# Designing an antibody Fv against a PqqA binding protein

The target, a PqqA binding protein from Hyphomicrobiales: MSGEAPPLSPAVVPRLPRGVRFSRDEARGRFVLLAPERILEPDEIAVEILRRIDGEATLGEIVDQLARDFAAPREEVAADVEEFLRGLNEKGMIEL

The starting Fv: VH: QVQLQESGPGLVKPSQTLSLTCTVSAYDDDYYYEWNWIRQHPGKGLEWIGYIDDEESTEYNPSLKSRVTISRDTSKNQFSLKLSSVTAADTAVYYCARAYGNGYFSSWGQGTTLTVSS VL: DIQMTQSPSSLSASVGDRVTITCRASQNILFDLAWYQQKPGKVPKPLIYSADILASGVPSRFSGSGSGTDFTLTISSLQPEDVATYFCHQSYSLPWTFGAGTKLELK

Here is the predicted structure of the unmutated complex.
């Protein structure tokens, strides 16, 4: 298993750490992820994931909602969400 | 999930100061939250009273601001409401609630009834 | 202060009915609207936030829609356990304010 981390538990509750905020830039009509020394502009899929991170929902619940709302295969949604969250976690922009 | 529990006297006389405490299962200093008080009057709706956040900043409903103080005691995992000069109009069920920095109350306490009676 | 007007104030419906409850804000609140369910003798429970996102654990028969000033909560097929009072709430501008509630009863 080359360079792979173990799968995320579906029971994990993703949360933005102190100093990181998901916000809407009203002037530009877009969403941004703000951190102390950087600003990221998430793509459309990332926005939908981030909108569901409310400090209460589990990874499993987020995946279930997205698969239902977009009529997408759950396994593919789970893989995409996990990849996104691991990428943010490596940047210190989400806690898992 | 976080658990919140209100405690207080149940009955207060007019002109006195109401003091309520919300006990939180654990504060989490790694995240930003707003710790709210909300009340529900008999036959009326819900009214937001105010909050204290994890930086100890407060915001109060202007309708109550002159009579309200919200404070934290992180060593006891608590935050508190004081409402001075109560009248019968302050009779309500009082709730504490946590918000994730967006005014969405994801977690609520069980509520405690306060009656103001002479 | 932003006034939140709910309608109807009460309604009766049968199991299986589609139920629609509305909330109107006195000014543009974008999508900063939440819906709460309160069953008799219970604490309010979150249903919907950001106008259209289901809160954790909420059945998919609930949905929210709208933006700006006009918002709708829909129950696609009413169940007996949905008997409750429903409140909308804006978080766009302080002070945060609630609608007066809509009481839903079974026929």
């Amino acid at each position: 298993m080359s360079g792979e981390a173990p799968p995320l538990s579906p029971a994990v509750v993703p949360r933005l750490p102190r100093g990181v905020r998901f916000s809407r830039d009203e002037a530009r009509g877009r969403f941004v992820l703000l951190a102390p020394e950087r600003i990221l502009e998430p793509d459309e899929i990332a926005v939908e994931i981030l909108r569901r991170i409310d400090g209460e929902a589990t990874l499993g619940e987020i995946v279930d909602q997205l698969a239902r709302d977009f009529a997408a295969p759950r396994e593919e949604v789970a893989a995409d969400v996990e990849e996104f969250l691991r990428g943010l976690n490596e940047k210190g922009m989400i806690e898992l | 999930q976080v658990q919140l529990q209100e405690s207080g006297p149940g009955l207060v006389k007019p002109s006195q100061t109401l003091s309520l405490t919300c006990t939180v299962s654990a504060y989490d200093d790694d995240y930003y939250y707003e710790w709210n008080w909300i009340r529900q009057h008999p036959g009326k709706g819900l009214e937001w009273i105010g909050y204290i956040d994890d930086e100890e900043s407060t915001e109060y409903n202007p309708s109550l601001k002159s009579r309200v103080t919200i404070s934290r005691d992180t060593s006891k995992n608590q935050f508190s409401l004081k409402l001075s000069s109560v009248t019968a109009a302050d009779t309500a069920v009082y709730y504490c609630a946590r918000a994730y920095g967006n005014g969405y109350f994801s977690s609520w306490g069980q509520g405690t009834t306060l009656t103001v009676s002479s | 202060d932003i006034q939140m007007t709910q309608s109807p104030s009460s309604l009766s419906a049968s199991v299986g009915d589609r139920v629609t409850i509305t909330c109107r804000a006195s000014q543009n609140i974008l999508f900063d609207l939440a819906w709460y369910q309160q069953k008799p003798g219970k604490v309010p429970k979150p249903l919907i936030y950001s106008a259209d996102i289901l809160a954790s654990g909420v059945p998919s028969r609930f949905s929210g829609s709208g933006s700006g000033t006009d918002f709708t909560l829909t129950i696609s097929s009413l169940q007996p356990e949905d008997v409750a009072t429903y409140f909308c709430h804006q978080s766009y501008s302080l002070p945060w304010t609630f609608g007066a509630g809509t009481k839903l009863e079974l026929k």

The site includes a loop and strand spanning target R15 to R24, with E26, F31 and E95 nearby, and a second patch running from helical R51 and R52 through the D54–E56 loop to E61 and Q65. Binder residues are marked HC (heavy chain) or LC (light chain), and unmarked residues are the target's. Numbering is sequential along each chain.

All structures and outcomes here are computed, not measured: the effect of each change is inferred from how a model judges the predicted interface. Each variant is built on the best design so far, called the baseline, and compared with it.

## The heavy-chain loops and CDR-L2

What happens when HC Y31W in CDR-H1, HC R98N in CDR-H3 and LC D52L in CDR-L2 are made together?

Result: Predicted affinity falls, and the start remains the baseline. There, HC Y31 rests against target R15 and E95, while HC R98 and LC D52 form salt bridges with target E56 and R51, respectively. Neutral replacements cannot keep those charge pairs, a plausible cost, but the model cannot place this variant reliably, so its contacts are unknown.

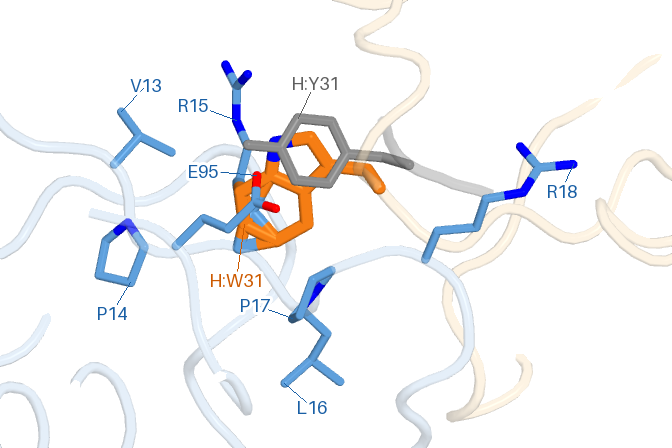
HC Y31W beside target R15, R18 and E95, with the old side chain gray, the new one orange and target residues blue. Only one of the repeated predictions is pictured each time, with dashes for its possible hydrogen bonds; a bond that most other predictions lack is treated as absent in the text.

How does the Fv fare with HC Y31P, HC Y100L and HC Y104G?

Result: It is a poorer predicted binder and is set aside. In the baseline's CDR-H3, HC Y100 hydrogen-bonds to the backbone of target L16 and lies against D54 and G55, while HC Y104 also touches target D54. Replacing the tyrosines removes aromatic surface and hydroxyl groups, but the variant's placement is too uncertain to show which loss matters.

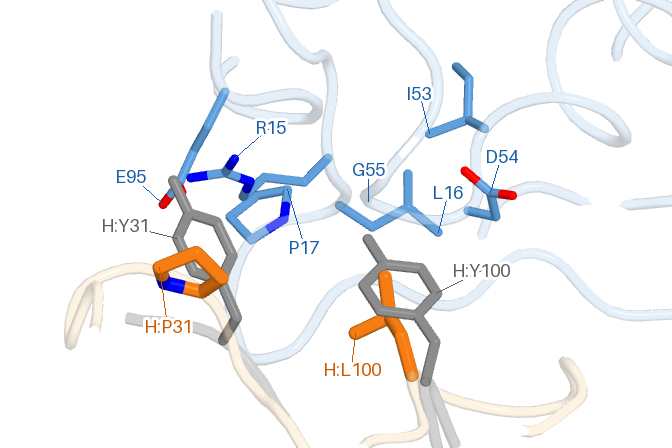
HC Y31P and HC Y100L with target R15, L16, D54, G55 and E95.

What follows from HC E34Y in CDR-H1, together with HC Y100F and HC Y104G?

Result: By the model, this variant is less likely to bind, so the baseline stands. HC E34 has no consistent target contact to lose. Phenylalanine at HC 100 keeps the ring but lacks the hydroxyl for bonding to target L16. That may contribute, though no dependable arrangement of the complex emerges to confirm it.

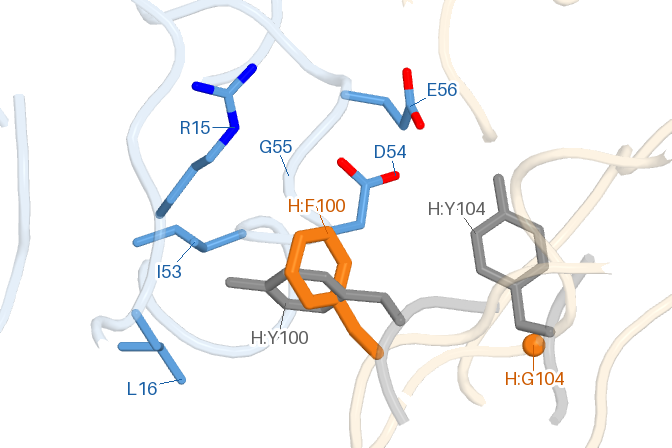
HC Y100F and HC Y104G with target R15, L16 and I53 to E56.

What do HC D29E and HC Y31Q do in CDR-H1?

Result: Predicted affinity rises, and both changes enter the baseline. HC D29 has a backbone hydrogen bond to target R18, which the glutamate only grazes. HC Q31 still lies against target R15 but gives up the tyrosine's packing with E95. A flexible polar side chain may suit these charged neighbors, although the contacts do not explain the gain.

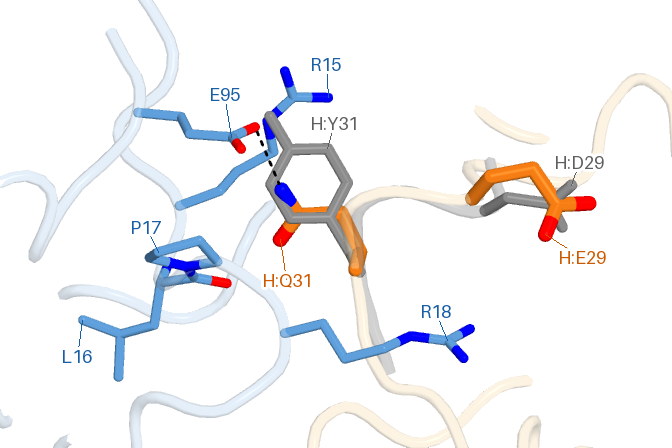
HC Y31Q and HC D29E near target R15 to R18 and E95.

What is the effect of HC D54Q in CDR-H2, HC Y104F in CDR-H3 and LC L54F in CDR-L2?

Result: The variant is expected to be a much weaker binder and is dropped. In the baseline, HC D54 brushes target R18, HC Y104 meets target D54, and the LC L54 backbone hydrogen-bonds to target Q65. The model finds no trustworthy placement afterward, leaving the cause unresolved.

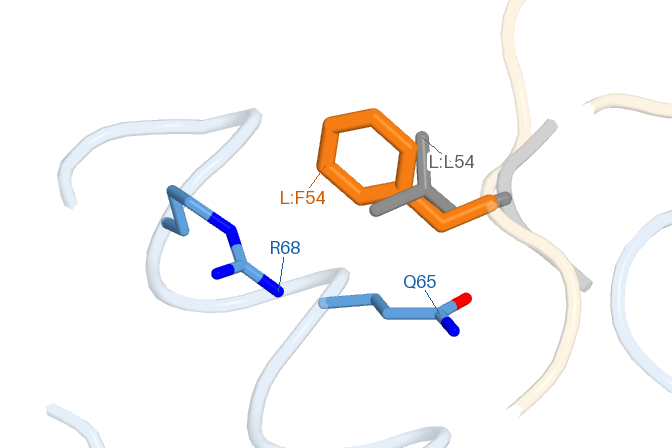
LC L54F beside target Q65 and R68.

## From CDR-L1 to CDR-H3

How does CDR-L1 respond to LC L30Y and LC F31W?

Result: The pair makes a better predicted binder and is carried forward. LC Y30 packs against target R24, as the leucine does. LC W31 keeps the phenylalanine's contact with target F31, though not its packing with R24. Broad rings can lie against arginine and other aromatics, which may help here, but neither change is tested alone.

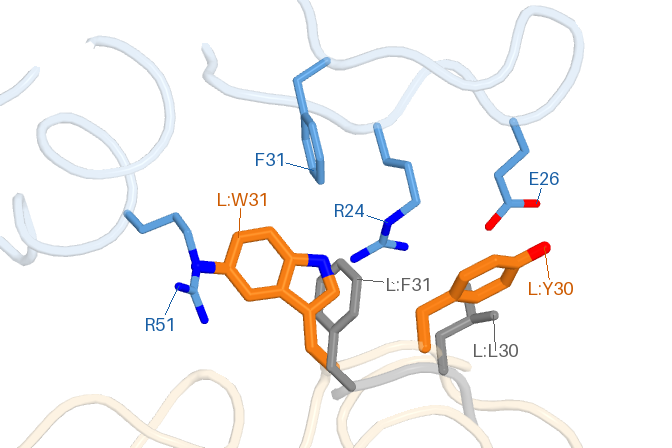
LC F31W and LC L30Y with target R24, E26, F31 and R51.

What comes of pairing HC Y100F with LC L54N?

Result: Predicted affinity is lower, and neither change is kept. LC N54 preserves the backbone hydrogen bond to target Q65. HC F100 sits against target L16, I53 and D54, but loses the bond to the L16 backbone and the contact with G55. The missing hydroxyl is the likelier cause, although the LC change may share the cost.

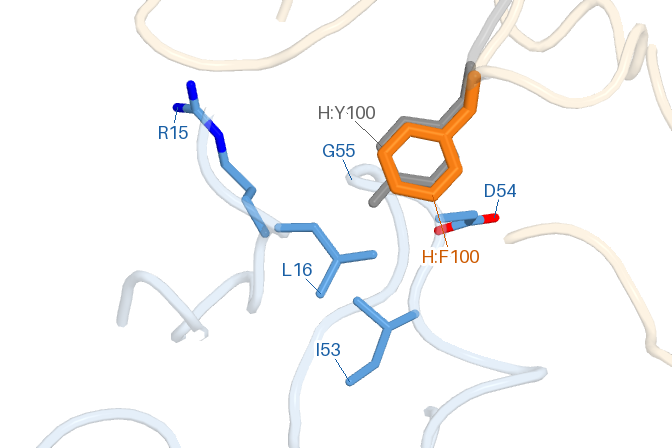
HC Y100F among target R15, L16, I53, D54 and G55.

What does HC Y104P do on its own?

Result: Predicted affinity rises sharply, and the proline joins the baseline. The tyrosine leans on target D54, whereas the proline has no lasting target contact, and LC Y49 also loses a hydrogen bond to the backbone of target R52. Contacts therefore do not explain the gain. Because proline restricts the backbone, it may favor a CDR-H3 shape that fits the site.

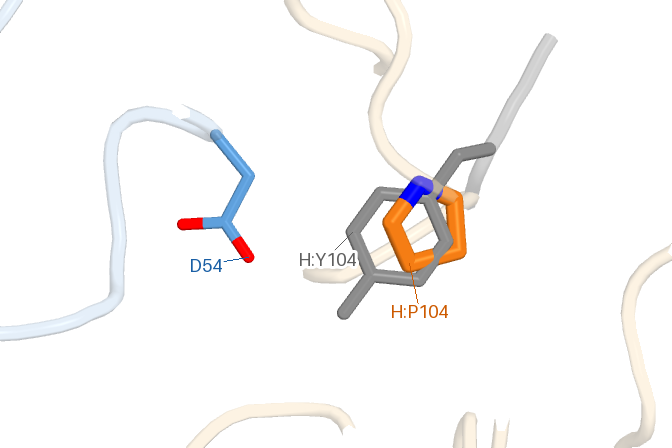
HC Y104P beside target D54.

## The charged flanks of the site

How does HC Q31L alone compare with the baseline?

Result: The model finds it less likely to bind, so glutamine stays. Both side chains touch target R15, but leucine cannot keep glutamine's hydrogen bond to E95. The HC L31 backbone gains a hydrogen bond to target R18, and HC D54 gains a salt bridge with the same arginine. In this setting, those additions apparently do not repay the loss.

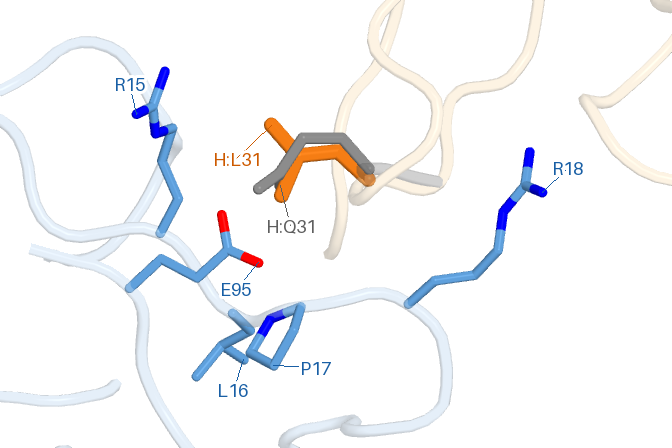
HC Q31L with target R15 to R18 and E95.

What happens with LC W31R, LC S56M and LC Y92R, one in each light-chain CDR?

Result: This is a far poorer predicted binder, and the baseline is unchanged. LC W31 only skims target R24, while its replacement puts a positive charge near target R51. LC R92 still touches target E26, but loses the tyrosine's hydrogen bond to it and sits near R24. LC M56 contacts target E56 and E61 without serine's hydrogen bond to E61, and the LC G57 backbone also loses its bond to E61. Charge repulsion and lost hydrogen bonds probably outweigh the contacts gained by CDR-H3.

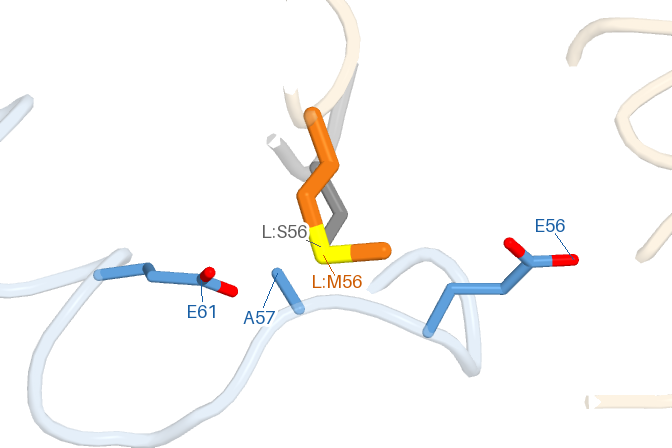
LC S56M near target E56, A57 and E61.

What is the effect of HC E55L alone, in CDR-H2?

Result: Predicted affinity falls, and the change is not adopted. Glutamate and leucine each make only glancing contact with target R18. Losing a negative charge near arginine could matter, but the contacts offer no clear explanation.

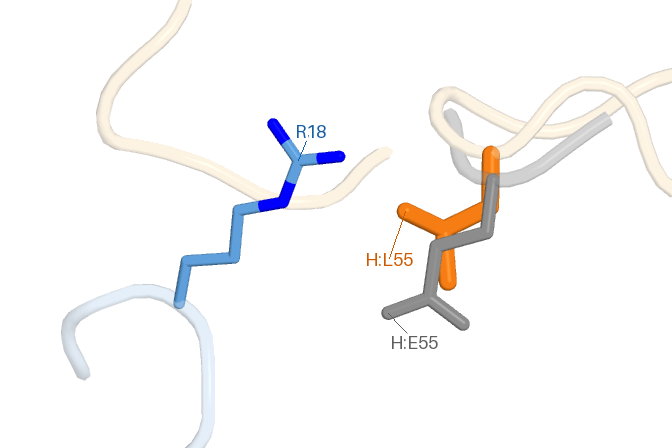
HC E55L beside target R18.

What if HC Q31L and HC E55L are combined with HC Y100H?

Result: The variant is expected to be a stronger binder, and all three changes enter the baseline. HC H100 keeps tyrosine's hydrogen bond to the target L16 backbone and its packing with R15, D54 and G55, and now packs against L16 too. HC L31 lies against target R15 and E95 without glutamine's hydrogen bond, and HC L55 settles onto target R18. Elsewhere, LC W31 reaches target R51 and LC Y49 regains its bond to R52, while LC G57 loses its bond to E61.

Each leucine alone lowers predicted affinity on this same baseline. Either the histidine more than compensates, or the changes fit differently together. Without HC Y100H alone, these readings cannot be separated.

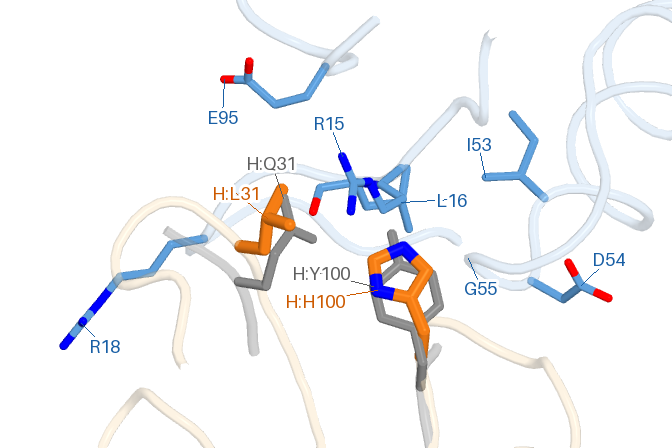
HC Y100H and HC Q31L with target R15, L16, R18, D54, G55 and E95.

## The center of the site and its surrounding loops

How do HC H100F, HC P104K and LC Y30G affect the design?

Result: Predicted affinity drops steeply, and the variant is discarded. HC F100 retains the packing but cannot hydrogen-bond to target L16. HC K104 removes proline's restraint and trades a faint contact with target D54 for one with I53. LC G30 has no side chain to cover target R24 and E26, and LC Y92 loses its hold on E26 as well. Any of these losses could contribute.

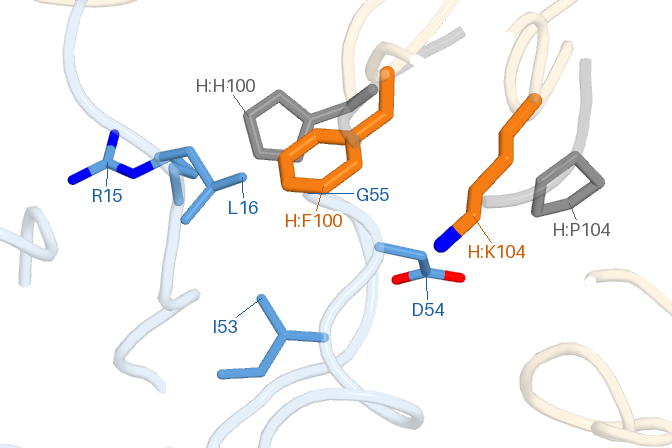
HC H100F and HC P104K with target R15, L16 and I53 to G55.

What follows from HC E29D, together with LC L94Y and LC W96Y in CDR-L3?

Result: By the model, this variant is more likely to bind, and it becomes the baseline. HC 29 returns to its starting aspartate, which here only brushes target R18, whereas the glutamate has a backbone hydrogen bond to it. Neither CDR-L3 position contacts the target consistently, before or after. The gain is unexplained by these contacts and might reflect loop support or packing between the chains.

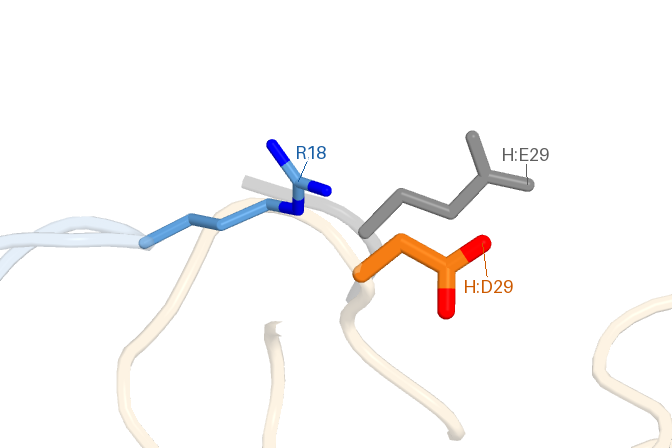
HC E29D beside target R18.

What do HC H100Q and the CDR-L2 changes LC I53Y and LC L54Q produce?

Result: They give a much poorer predicted binder and are not kept. HC Q100 hydrogen-bonds to the backbones of target L16 and G55, but loses the ring's packing against I53, D54 and G55. LC Y53 keeps contact with target R51 and R52 and adds hydrogen bonds to E48 and R51, while LC Q54 retains the backbone bond to Q65. Salt bridges from HC D54 to target R21 and from LC D32 to target R24 disappear. Extra hydrogen bonds seem not to make up for lost packing and charge pairing.

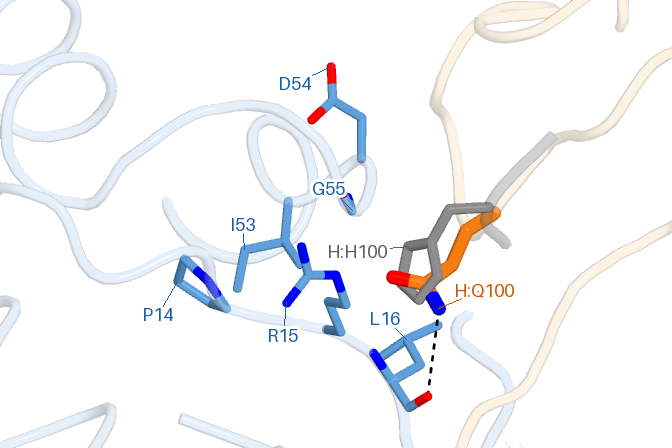
HC H100Q among target P14 to L16 and I53 to G55.

How does the Fv fare with HC R98E and LC S56F?

Result: Predicted affinity is far lower, so the baseline holds. HC R98E replaces a salt bridge to target E56 with a nearby like charge. LC F56 still touches target E56 but cannot make serine's hydrogen bond to E61. HC D53 and HC D54 also lose their bridges to target R21, although HC N102 gains contacts with F22 and R51. The charge reversal is a natural suspect, but it is not isolated.

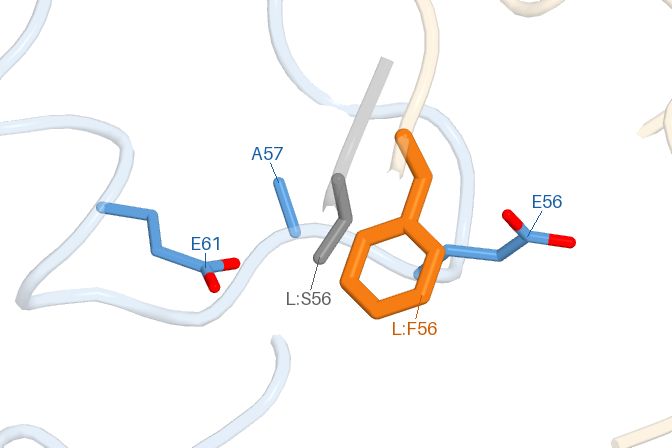
LC S56F near target E56, A57 and E61.

What happens with HC L31W, LC Y30E and LC D52L?

Result: The variant is expected to bind much more weakly and is set aside. HC W31 meets target R15 and E95, as leucine does. LC E30 exchanges tyrosine's packing with target R24 and E26, and its hydrogen bond to E26, for a salt bridge to R24. LC L52 gives up the salt bridge to target R51 and merely grazes R52 and D69. The light-chain losses offer a plausible reason, though HC Y33 and HC D54 also lose polar contacts with target R15 and R21, respectively.

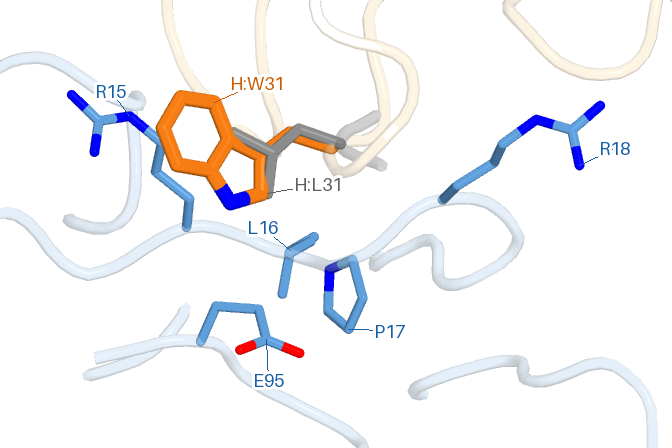
HC L31W with target R15 to R18 and E95.

## The whole interface

The best design carries HC Y31L, E55L, Y100H and Y104P, with LC L30Y, F31W, L94Y and W96Y. Its predicted affinity is far higher than the start's, and the model is confident in its interface.

Its sequence: VH: QVQLQESGPGLVKPSQTLSLTCTVSAYDDDLYYEWNWIRQHPGKGLEWIGYIDDLESTEYNPSLKSRVTISRDTSKNQFSLKLSSVTAADTAVYYCARAHGNGPFSSWGQGTTLTVSS VL: DIQMTQSPSSLSASVGDRVTITCRASQNIYWDLAWYQQKPGKVPKPLIYSADILASGVPSRFSGSGSGTDFTLTISSLQPEDVATYFCHQSYSYPYTFGAGTKLELK

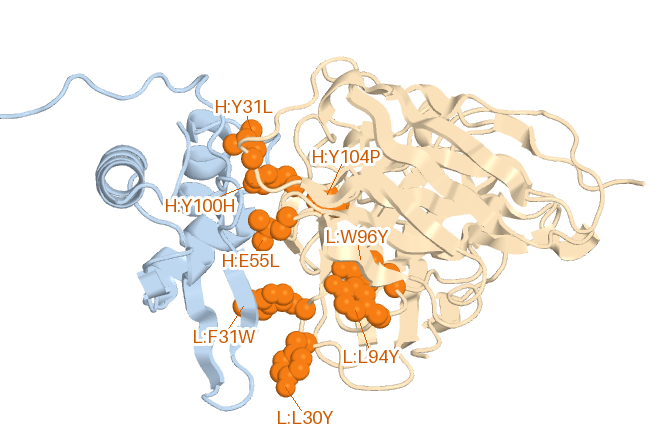
The final complex, with the target pale blue, the binder pale orange and side chains that differ from the start as orange spheres.

At the center, the predictions favor a ring at HC 100 that can hydrogen-bond to the target L16 backbone while packing against I53 to G55. Histidine and tyrosine do both. Proline at HC 104 is the only gain traced to a single change, and it probably acts through loop shape.

Around that center, the favored design pairs opposite charges: HC R98 with target E56, HC D53 and HC D54 with target R21, LC D32 with target R24, and LC D52 with target R51. Aromatics supply packing, with LC Y30 on target R24 and E26, LC W31 on target F31, V47 and R51, LC Y49 on target R52 and D54, and LC Y92 on target E26. Small, polar LC S56 bonds to target E61. Leucines at HC 31 and HC 55 are favored only in combination, alongside HC H100.

The predictions argue against placing like charges near target R24, R51 or E56, removing salt bridges, or putting bulky nonpolar residues at LC 56. They also disfavor stripping the ring from LC 30, or either the ring or the hydrogen bond from HC 100. These warnings come from combined changes, so the share of each remains an inference.